The binder lies across a mostly helical face of its target, where small nonpolar side chains and a tyrosine alternate with acids, basic residues and a histidine. The target is the Ner winged helix-turn-helix DNA-binding domain-containing protein from Eubacteriales. The binder is a 78-residue helical minibinder, and its helices 1 and 3 make the contacts.

Target sequence: MGKSDSTGKGMKPEEIRAAMYLNRVKLKDIANDAGVSIGRIHQVIYKIGRNKGYRIRPYIAKAIGKTVEEVWPDETNKESGEACQRACL

Starting binder sequence: SPMEKFFIKVFKIVFETKAKKASKKIQKEVKKLLDEEVEKMKKVAEENKGKGYEELEEILDKFMEKSIEKLDKILAKD

Computed backbone of the complex, before any changes:
Amino acid sequence: MGKSDSTGKGMKPEEIRAAMYLNRVKLKDIANDAGVSIGRIHQVIYKIGRNKGYRIRPYIAKAIGKTVEEVWPDETNKESGEACQRACL
Amino acid sequence: SPMEKFFIKVFKIVFETKAKKASKKIQKEVKKLLDEEVEKMKKVAEENKGKGYEELEEILDKFMEKSIEKLDKILAKD
Repeated sequence: MGKSDSTGKGMKPEEIRAAMYLNRVKLKDIANDAGVSIGRIHQVIYKIGRNKGYRIRPYIAKAIGKTVEEVWPDETNKESGEACQRACL
Repeated sequence: SPMEKFFIKVFKIVFETKAKKASKKIQKEVKKLLDEEVEKMKKVAEENKGKGYEELEEILDKFMEKSIEKLDKILAKD
């Protein structure tokens, strides 16, 4: 068993935003790609409100070169993390 | 303000990450720039705190972009 864990830590809002600057990605680009306002992207990053933004999260993760699971591990396994765990061969 | 505090945390992460491999001399220059830019950002945020959430975020984002340009110039000296 290597040191690769499939879940656990994720990224803090400030780490996500910093990754955007480090990858030279603008909120405008993500917002345009996802078809939402810039403020909506920012709110998803901050985890503001009850709307988790599941539709928007893939656009953010892609922009910073991460999988959705790497950024939000416990809320991105809609295909069942258990099924992935058992079906990974 | 919450957005100001958030951007300060973002500043520190960006600057530390980009300067991590730099020489000690360059890291000291980066730290001076970081301190200066954080103080300027606080003033910009205070001057604009009456604006809406999205407008303030855009203003601080533009400030951050300019600060990163200054950082990149310092790092290019390495």

Every structure and every verdict on binding here is computed; nothing has been tested at the bench.

In the starting model, binder helix 1 lays Phe6, Val10, Ile13 and Val14 along target residues Pro13 to Leu22 and Tyr46. Binder helix 3 adds Tyr53 at target His42, Glu57 and Asp61 at target Arg17, and Glu65 at target Lys26. Each mutant below is built on the best design so far and compared with it.

## Mutant 1: positions 10 and 65

The edits are Val10Thr in helix 1 and Glu65Asp in helix 3. Val10 lies against target Glu14, Arg17, Ala18 and Tyr21; Glu65 forms a salt bridge with target Lys26.

Against the target, the pair is predicted to make for an unchanged binder, so neither edit is carried forward. Thr10 keeps Arg17, Ala18 and Tyr21, and Asp65 keeps its salt bridge. Threonine is close to valine in size, which probably explains the tolerance.

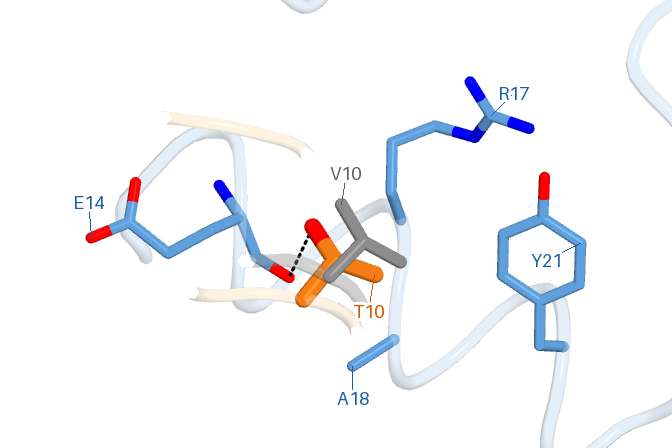
Close-up of Val10Thr with target Glu14, Arg17, Ala18 and Tyr21; old side chain gray, new one orange, target residues blue. The close-ups each come from a single predicted structure, whose polar contacts are dashed; the text goes by what most predictions agree on, which may be fewer bonds.

## Mutant 2: positions 7, 10, 18 and 57

The edits are Phe7Arg, Val10Asn and Lys18Gln in helix 1, and Glu57Asp in helix 3. Phe7 only grazes target Tyr21. Lys18 rests on target Leu22 with its charge near Arg24, and Glu57 pairs with Arg17 and touches His42.

Status of the four edits: predicted affinity much diminished versus the running best. They are dropped. Arg7 hydrogen-bonds to Tyr21 but sits near the like charge of Arg17. Asn10 is left with a hydrogen bond to the backbone of Glu14, Gln18 still meets Leu22, and Asp57 keeps Arg17 but not His42. The lost nonpolar contact at position 10 may be part of the cost.

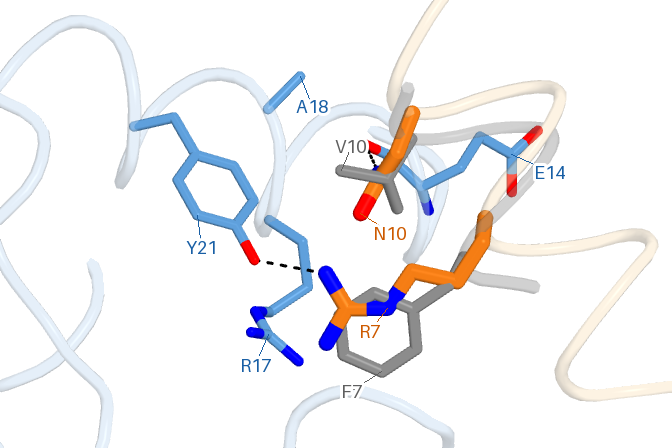
Close-up of Val10Asn and Phe7Arg with target Glu14, Arg17, Ala18 and Tyr21.

## Mutant 3: positions 7 and 18

The edits, both in helix 1, are Phe7Ile and Lys18Trp. Phe7 grazes target Tyr21; Lys18 covers target Leu22 near Arg24.

With Phe7Ile and Lys18Trp, the binder may well bind the target far less avidly, if the prediction holds, and the starting design stays in place. Ile7 loses its slight touch and Trp18 still reaches Leu22. These small changes don't explain so large a drop.

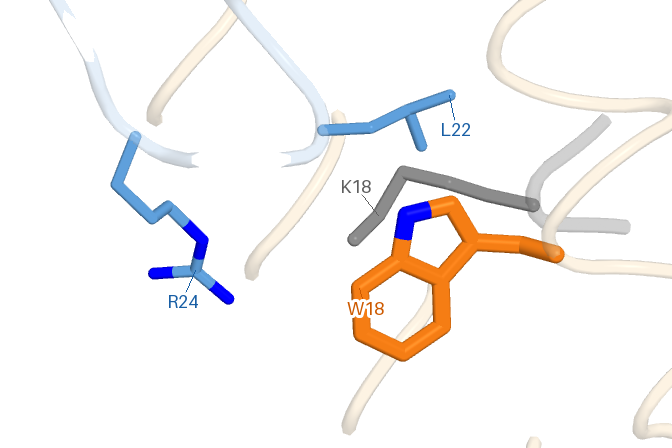
Close-up of Lys18Trp with target Leu22 and Arg24.

## Mutant 4: positions 9, 10, 14 and 58

The edits are Lys9His, Val10His and Val14Leu in helix 1, and Glu58Gly in helix 3. Lys9 lies against target Glu14, Val10 spans Glu14 to Tyr21, and Val14 covers Ala18 and Tyr21. Glu58 has no lasting contact.

The likely effect of the four edits is that binding gets much weaker, as modelled, and none is kept. The model does not settle on a trustworthy placement, so no new contacts can be read. Two histidines on a largely nonpolar stretch of helix may be part of the problem.

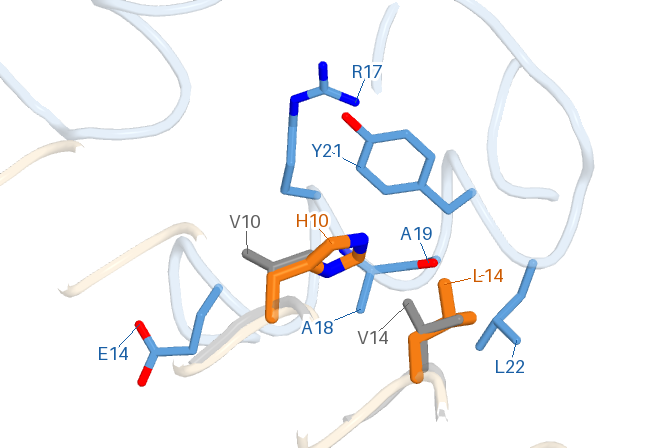
Close-up of Val10His and Val14Leu, laid onto the earlier design's pose, with target Glu14, Arg17, Ala18, Ala19, Tyr21 and Leu22.

## Mutant 5: positions 6, 57, 64 and 65

The edits are Phe6His in helix 1, and Glu57Lys, Met64Leu and Glu65Asp in helix 3. Phe6 touches target Pro13, Glu14, Arg17 and Tyr46. Glu57 pairs with Arg17 beside His42, Met64 covers Tyr21, and Glu65 pairs with Lys26.

The four edits on the target: probable wash, by computation, so the starting design still leads. His6 gives up Pro13 but hydrogen-bonds to Tyr46. Lys57 trades the Arg17 salt bridge for a hydrogen bond to His42, while Leu64 and Asp65 keep their partners. The gains and losses plausibly cancel.

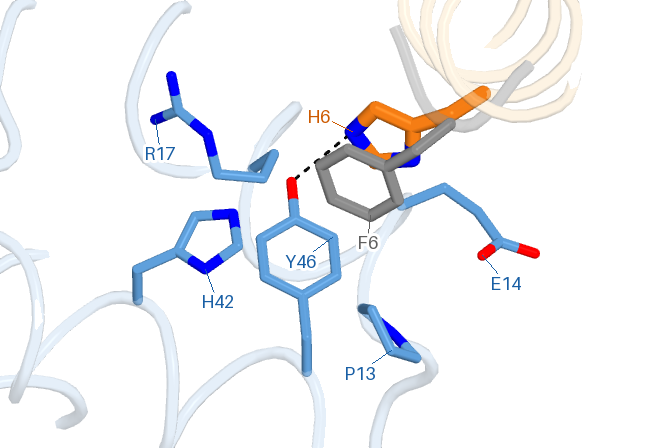
Close-up of Phe6His with target Pro13, Glu14, Arg17, His42 and Tyr46.

## Mutant 6: positions 6, 14, 53 and 72

The edits are Phe6Leu and Val14Leu in helix 1, and Tyr53Ile and Asp72Trp in helix 3. Phe6 and Val14 hold the contacts already described. Tyr53 hydrogen-bonds to target His42 and lies against it; Asp72 just brushes Arg24.

If I had to sum up the four edits in a word, it'd be worse, at least as predicted. None is carried forward. Leu6 loses Arg17, Leu14 gains Leu22, Ile53 keeps His42 without the hydrogen bond, and Trp72 adds nothing. Losing that polar contact is one likely cost.

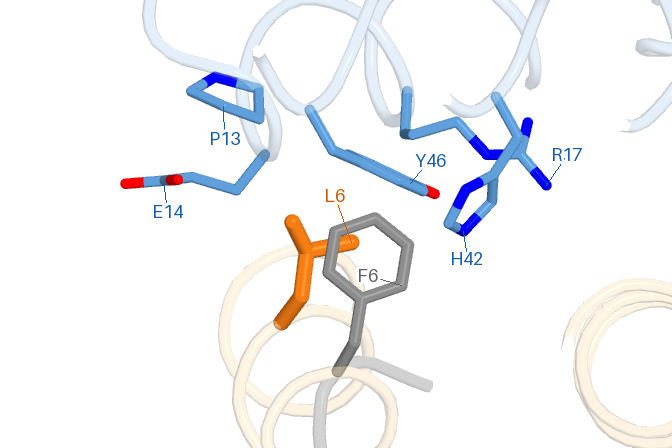
Close-up of Phe6Leu with target Pro13, Glu14, Arg17, His42 and Tyr46.

## Mutant 7: positions 13, 53, 58 and 64

The edits are Ile13Ala in helix 1, and Tyr53Gln, Glu58Leu and Met64Leu in helix 3. Ile13 rests on target Glu14, Glu15 and Ala18. Tyr53 engages His42, Met64 covers Tyr21, and Glu58 is idle.

Against the target, these edits are predicted to make for a worse binder, and the starting design remains the reference. Ala13 is left grazing Ala18, Gln53 lets go of His42, Leu58 stays idle and Leu64 holds Tyr21. Alanine is probably too small to fill the space isoleucine occupied.

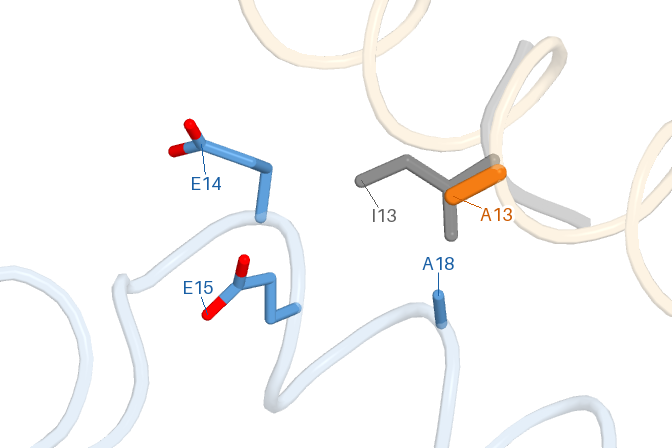
Close-up of Ile13Ala with target Glu14, Glu15 and Ala18.

## Mutant 8: positions 6, 13, 14 and 65

The edits are Phe6Tyr, Ile13Leu and Val14Ala in helix 1, and Glu65Ala in helix 3. Together the old residues cover target Pro13 to Tyr21 and Tyr46, with a salt bridge to Lys26.

Status of the four edits: predicted affinity sharply diminished versus the running best. All are dropped. Tyr6 comes away from the target, Leu13 loses Ala18, Ala14 swaps Tyr21 for Leu22, and Ala65 cannot pair with Lys26. Binder Ile68 also leaves Tyr21. Losing the charge at position 65 likely contributes.

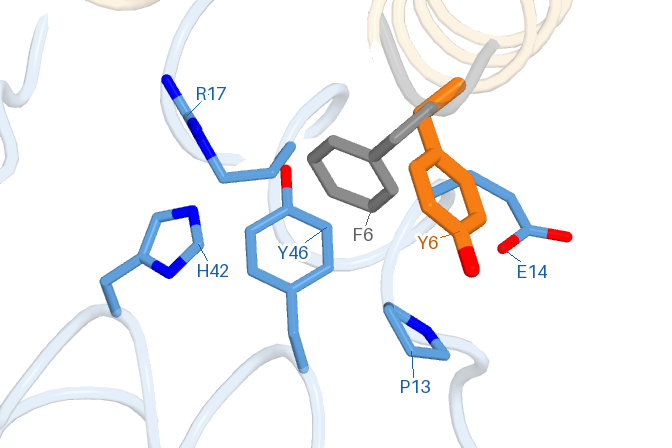
Close-up of Phe6Tyr with target Pro13, Glu14, Arg17, His42 and Tyr46.

## Mutant 9: positions 2, 10, 54 and 57

The edits are Pro2Phe in the leading loop, Val10Thr in helix 1, and Glu54Leu and Glu57Ser in helix 3. Pro2 touches nothing lasting and Glu54 only skims target Gly39. Val10 and Glu57 hold their original contacts.

With these four edits, the binder may well bind the target more avidly, on the model's evidence. All four are carried forward. Leu54 now sits on Gly39 and His42, Ser57 hydrogen-bonds to His42, and binder Met3 reaches His42 and Tyr46. Phe2 stays free and Thr10 keeps most of its contacts. The extra nonpolar cover around His42 is a plausible reason.

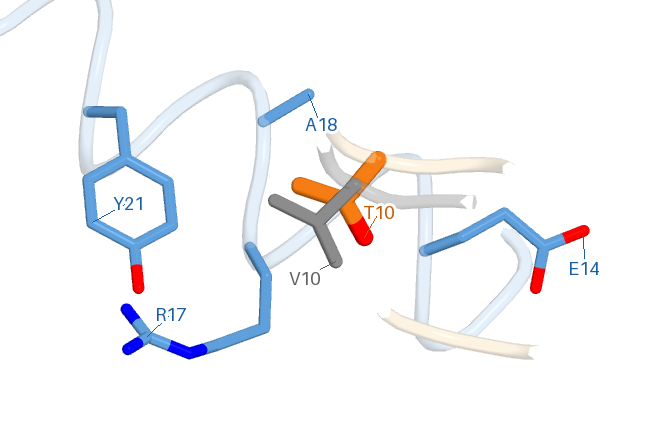
Close-up of Val10Thr with target Glu14, Arg17, Ala18 and Tyr21.

## Mutant 10: positions 68 and 72

The edits, both in helix 3, are Ile68Ala and Asp72Glu. Ile68 lies against target Tyr21; Asp72 has no firm partner.

The likely effect of the pair is that binding gets weaker, according to the prediction, and mutant 9 stays the best design so far. Ala68 no longer reaches Tyr21 and Glu72 stays free. Binder Glu65 gains a salt bridge with Lys26, but that seems not to repay the lost nonpolar contact.

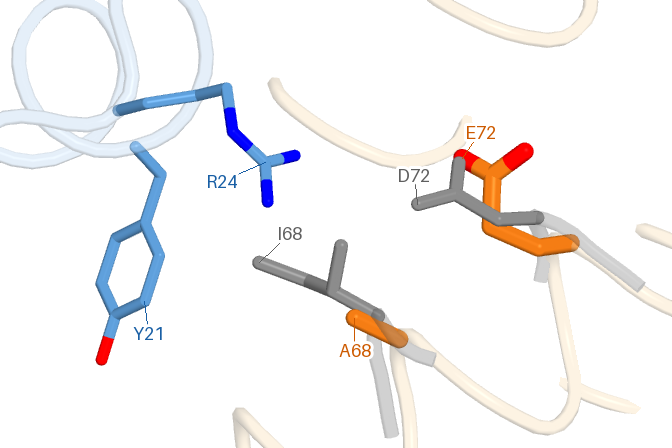
Close-up of Ile68Ala and Asp72Glu with target Tyr21 and Arg24.

## Mutant 11: positions 13 and 53

The edits are Ile13Tyr in helix 1 and Tyr53Thr in helix 3. Ile13 touches target Glu14, Glu15 and Ala18; Tyr53 now lies on His42 and Ile48.

Ile13Tyr and Tyr53Thr on the target: probable impairment, as modelled. Neither is kept. Tyr13 trades Glu14 for Leu22, and Thr53 merely skims His42 and Ile48. Threonine's smaller size likely accounts for that thinner contact.

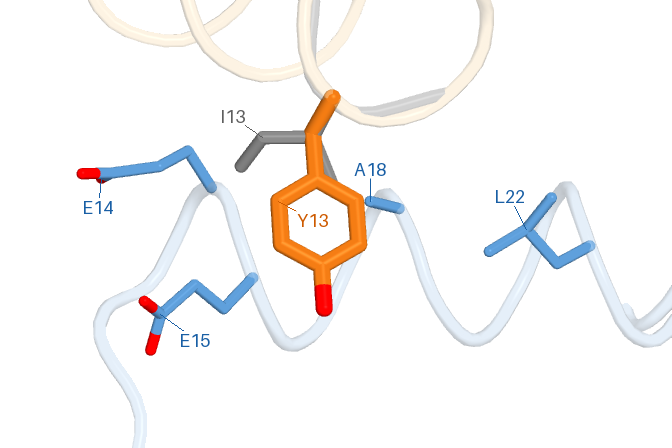
Close-up of Ile13Tyr with target Glu14, Glu15, Ala18 and Leu22.

## Mutant 12: positions 65 and 72

The edits, both in helix 3, are Glu65Gln and Asp72Asn. In the best design so far, Glu65 has only loose contact with target Tyr21 and Lys26, and Asp72 has none that lasts.

If I had to sum up the pair in a word, it'd be neutral, as a prediction, and mutant 9 still leads. Gln65 settles on Tyr21 and Asn72 stays free. With no firm salt bridge to lose, removing the charge probably costs little.

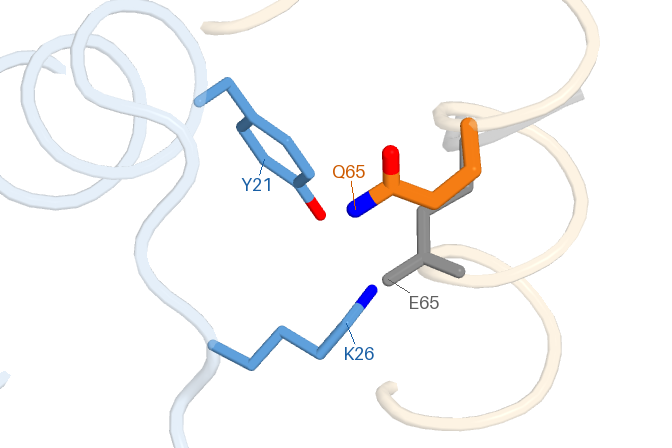
Close-up of Glu65Gln with target Tyr21 and Lys26.

## Mutant 13: positions 34 and 65

The edits are Leu34Ala in helix 2, away from the target, and Glu65Asp in helix 3, where Glu65 loosely meets target Tyr21 and Lys26.

Against the target, the pair is predicted to make for a better binder, and both edits are carried forward. Asp65 forms a salt bridge with Lys26, and binder Asp61 gains one too. Ala34 still touches nothing. The added charge pairing is the likeliest reason, though Leu34Ala cannot be ruled out.

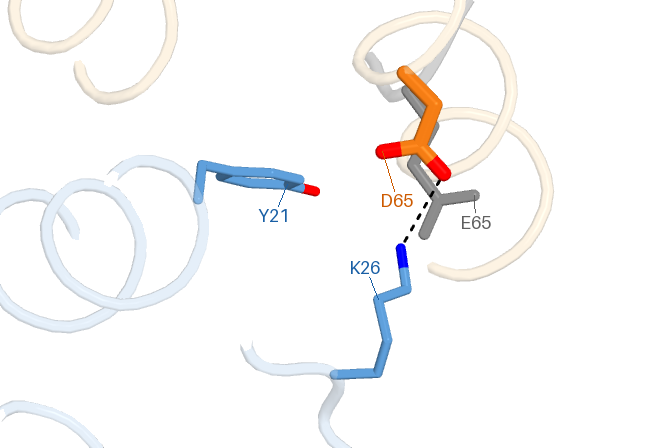
Close-up of Glu65Asp with target Tyr21 and Lys26.

## Mutant 14: positions 6, 21, 53 and 72

The edits are Phe6Pro in helix 1, Lys21Ser in a loop, and Tyr53Pro and Asp72Glu in helix 3. Phe6 touches target Pro13, Glu14 and Tyr46; Tyr53 lies on His42 and Ile48. Asp72 brushes Arg24, and Lys21 is free.

Status of the four edits: predicted affinity improved over the running best. All four are carried forward. Yet Pro6 and Pro53 touch their neighbors only lightly, and neither Ser21 nor Glu72 adds a contact. The contacts don't explain the gain.

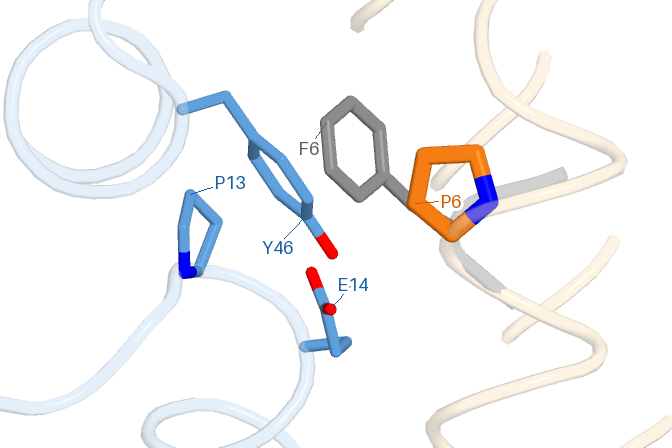
Close-up of Phe6Pro with target Pro13, Glu14 and Tyr46.

## Mutant 15: positions 9, 14, 17 and 57

The edits are Lys9Arg, Val14Gln and Thr17Ser in helix 1, and Ser57Val in helix 3. Lys9 meets target Glu14, Val14 covers Ala18, Tyr21 and Leu22, Thr17 touches Leu22, and Ser57 hydrogen-bonds to His42.

With these edits, the binder may well bind the target far less avidly, the model suggests, so mutant 14 remains the best design so far. The predicted placement is too uncertain to read contacts from. Polar Gln14 on a nonpolar patch is one plausible fault.

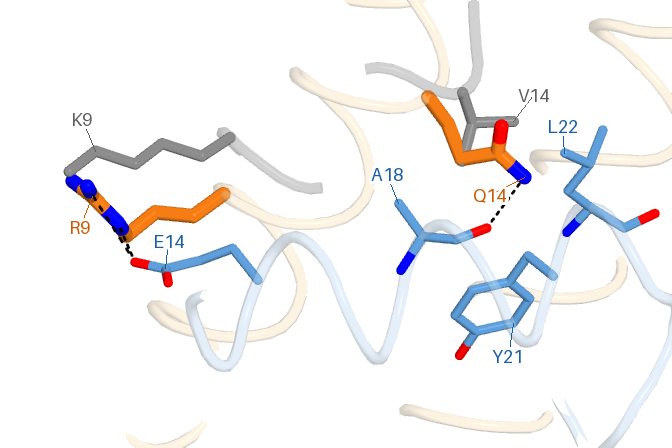
Close-up of Val14Gln and Lys9Arg with target Glu14, Ala18, Tyr21 and Leu22.

## Mutant 16: positions 18 and 68

The edits are Lys18Gln in helix 1 and Ile68Thr in helix 3. Lys18 covers target Leu22 near Arg24; Ile68 lies on Tyr21.

The likely effect of the pair is that binding gets weaker, by prediction, and neither is kept. Gln18 holds Leu22 and sheds the like charge, but Thr68 loses Tyr21, and binder Asp61 loses its salt bridge with Lys26. Threonine is probably too small and polar to replace isoleucine here.

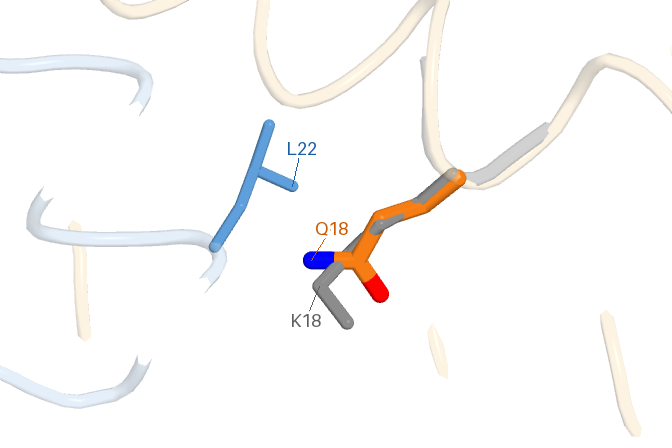
Close-up of Lys18Gln with target Leu22.

## Mutant 17: positions 2, 54, 64 and 68

The edits are Phe2Leu in the loop, and Leu54Phe, Met64Asp and Ile68Tyr in helix 3. Phe2 now rests on target Ile48, Leu54 on Gly39 and His42, and Met64 and Ile68 on Tyr21.

The four edits on the target: probable impairment, and a large one, as computed. None is kept. Leu2 loses Ile48, Phe54 swaps His42 for Gln43, Asp64 leaves Tyr21, and Tyr68 stays on it. Binder Asp61 also loses Tyr21 and Lys26. A charged aspartate in place of nonpolar methionine is a likely contributor.

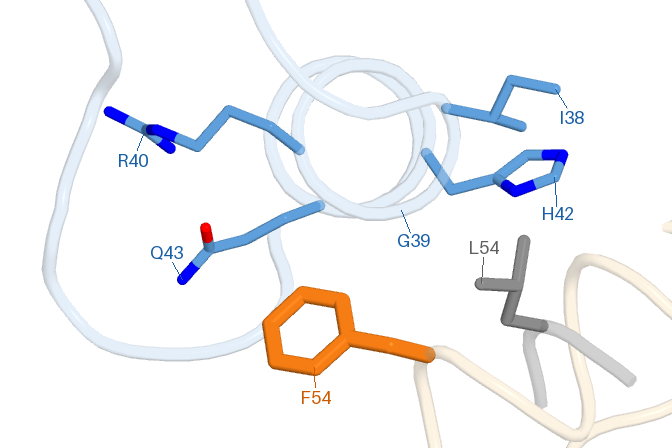
Close-up of Leu54Phe with target Ile38, Gly39, Arg40, His42 and Gln43.

## The best design overall

Mutant 14 finishes as the best design, predicted to bind far better than the start.

Final binder sequence: SFMEKPFIKTFKIVFETKAKSASKKIQKEVKKLADEEVEKMKKVAEENKGKGPLELSEILDKFMDKSIEKLEKILAKD

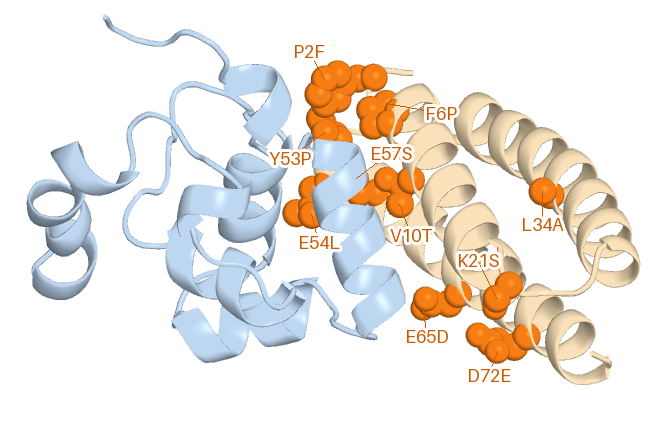
The whole final complex, target pale blue and binder pale orange, with the side chains that differ from the start as orange spheres.

## What this target wants from a binder

Most edits came in groups, so these are leanings in the predictions, not proofs.

Along helix 1, the predictions favor compact nonpolar side chains facing target Ala18, Tyr21 and Leu22. Ile13 and Val14 outlast every replacement tried, smaller, larger or polar. Position 10 accepts threonine, while asparagine and histidine appear only in much weaker mutants. Lys18 is best left alone despite its nearness to Arg24. Position 6 needs no large aromatic: proline sits in an improved mutant, though the contacts don't say why.

On helix 3, Ile68 should stay to cover Tyr21; alanine, threonine and tyrosine all accompany losses. Position 64 wants a nonpolar residue, not an acid. Near His42, leucine at 54 and serine at 57 are favored, while phenylalanine and valine there accompany large losses. An acid at 65, aspartate above all, suits Lys26 alongside Asp61, although glutamine once proved neutral.

What to avoid is polar or charged residues against the Ala18, Tyr21 and Leu22 patch, and side chains too small to cover it.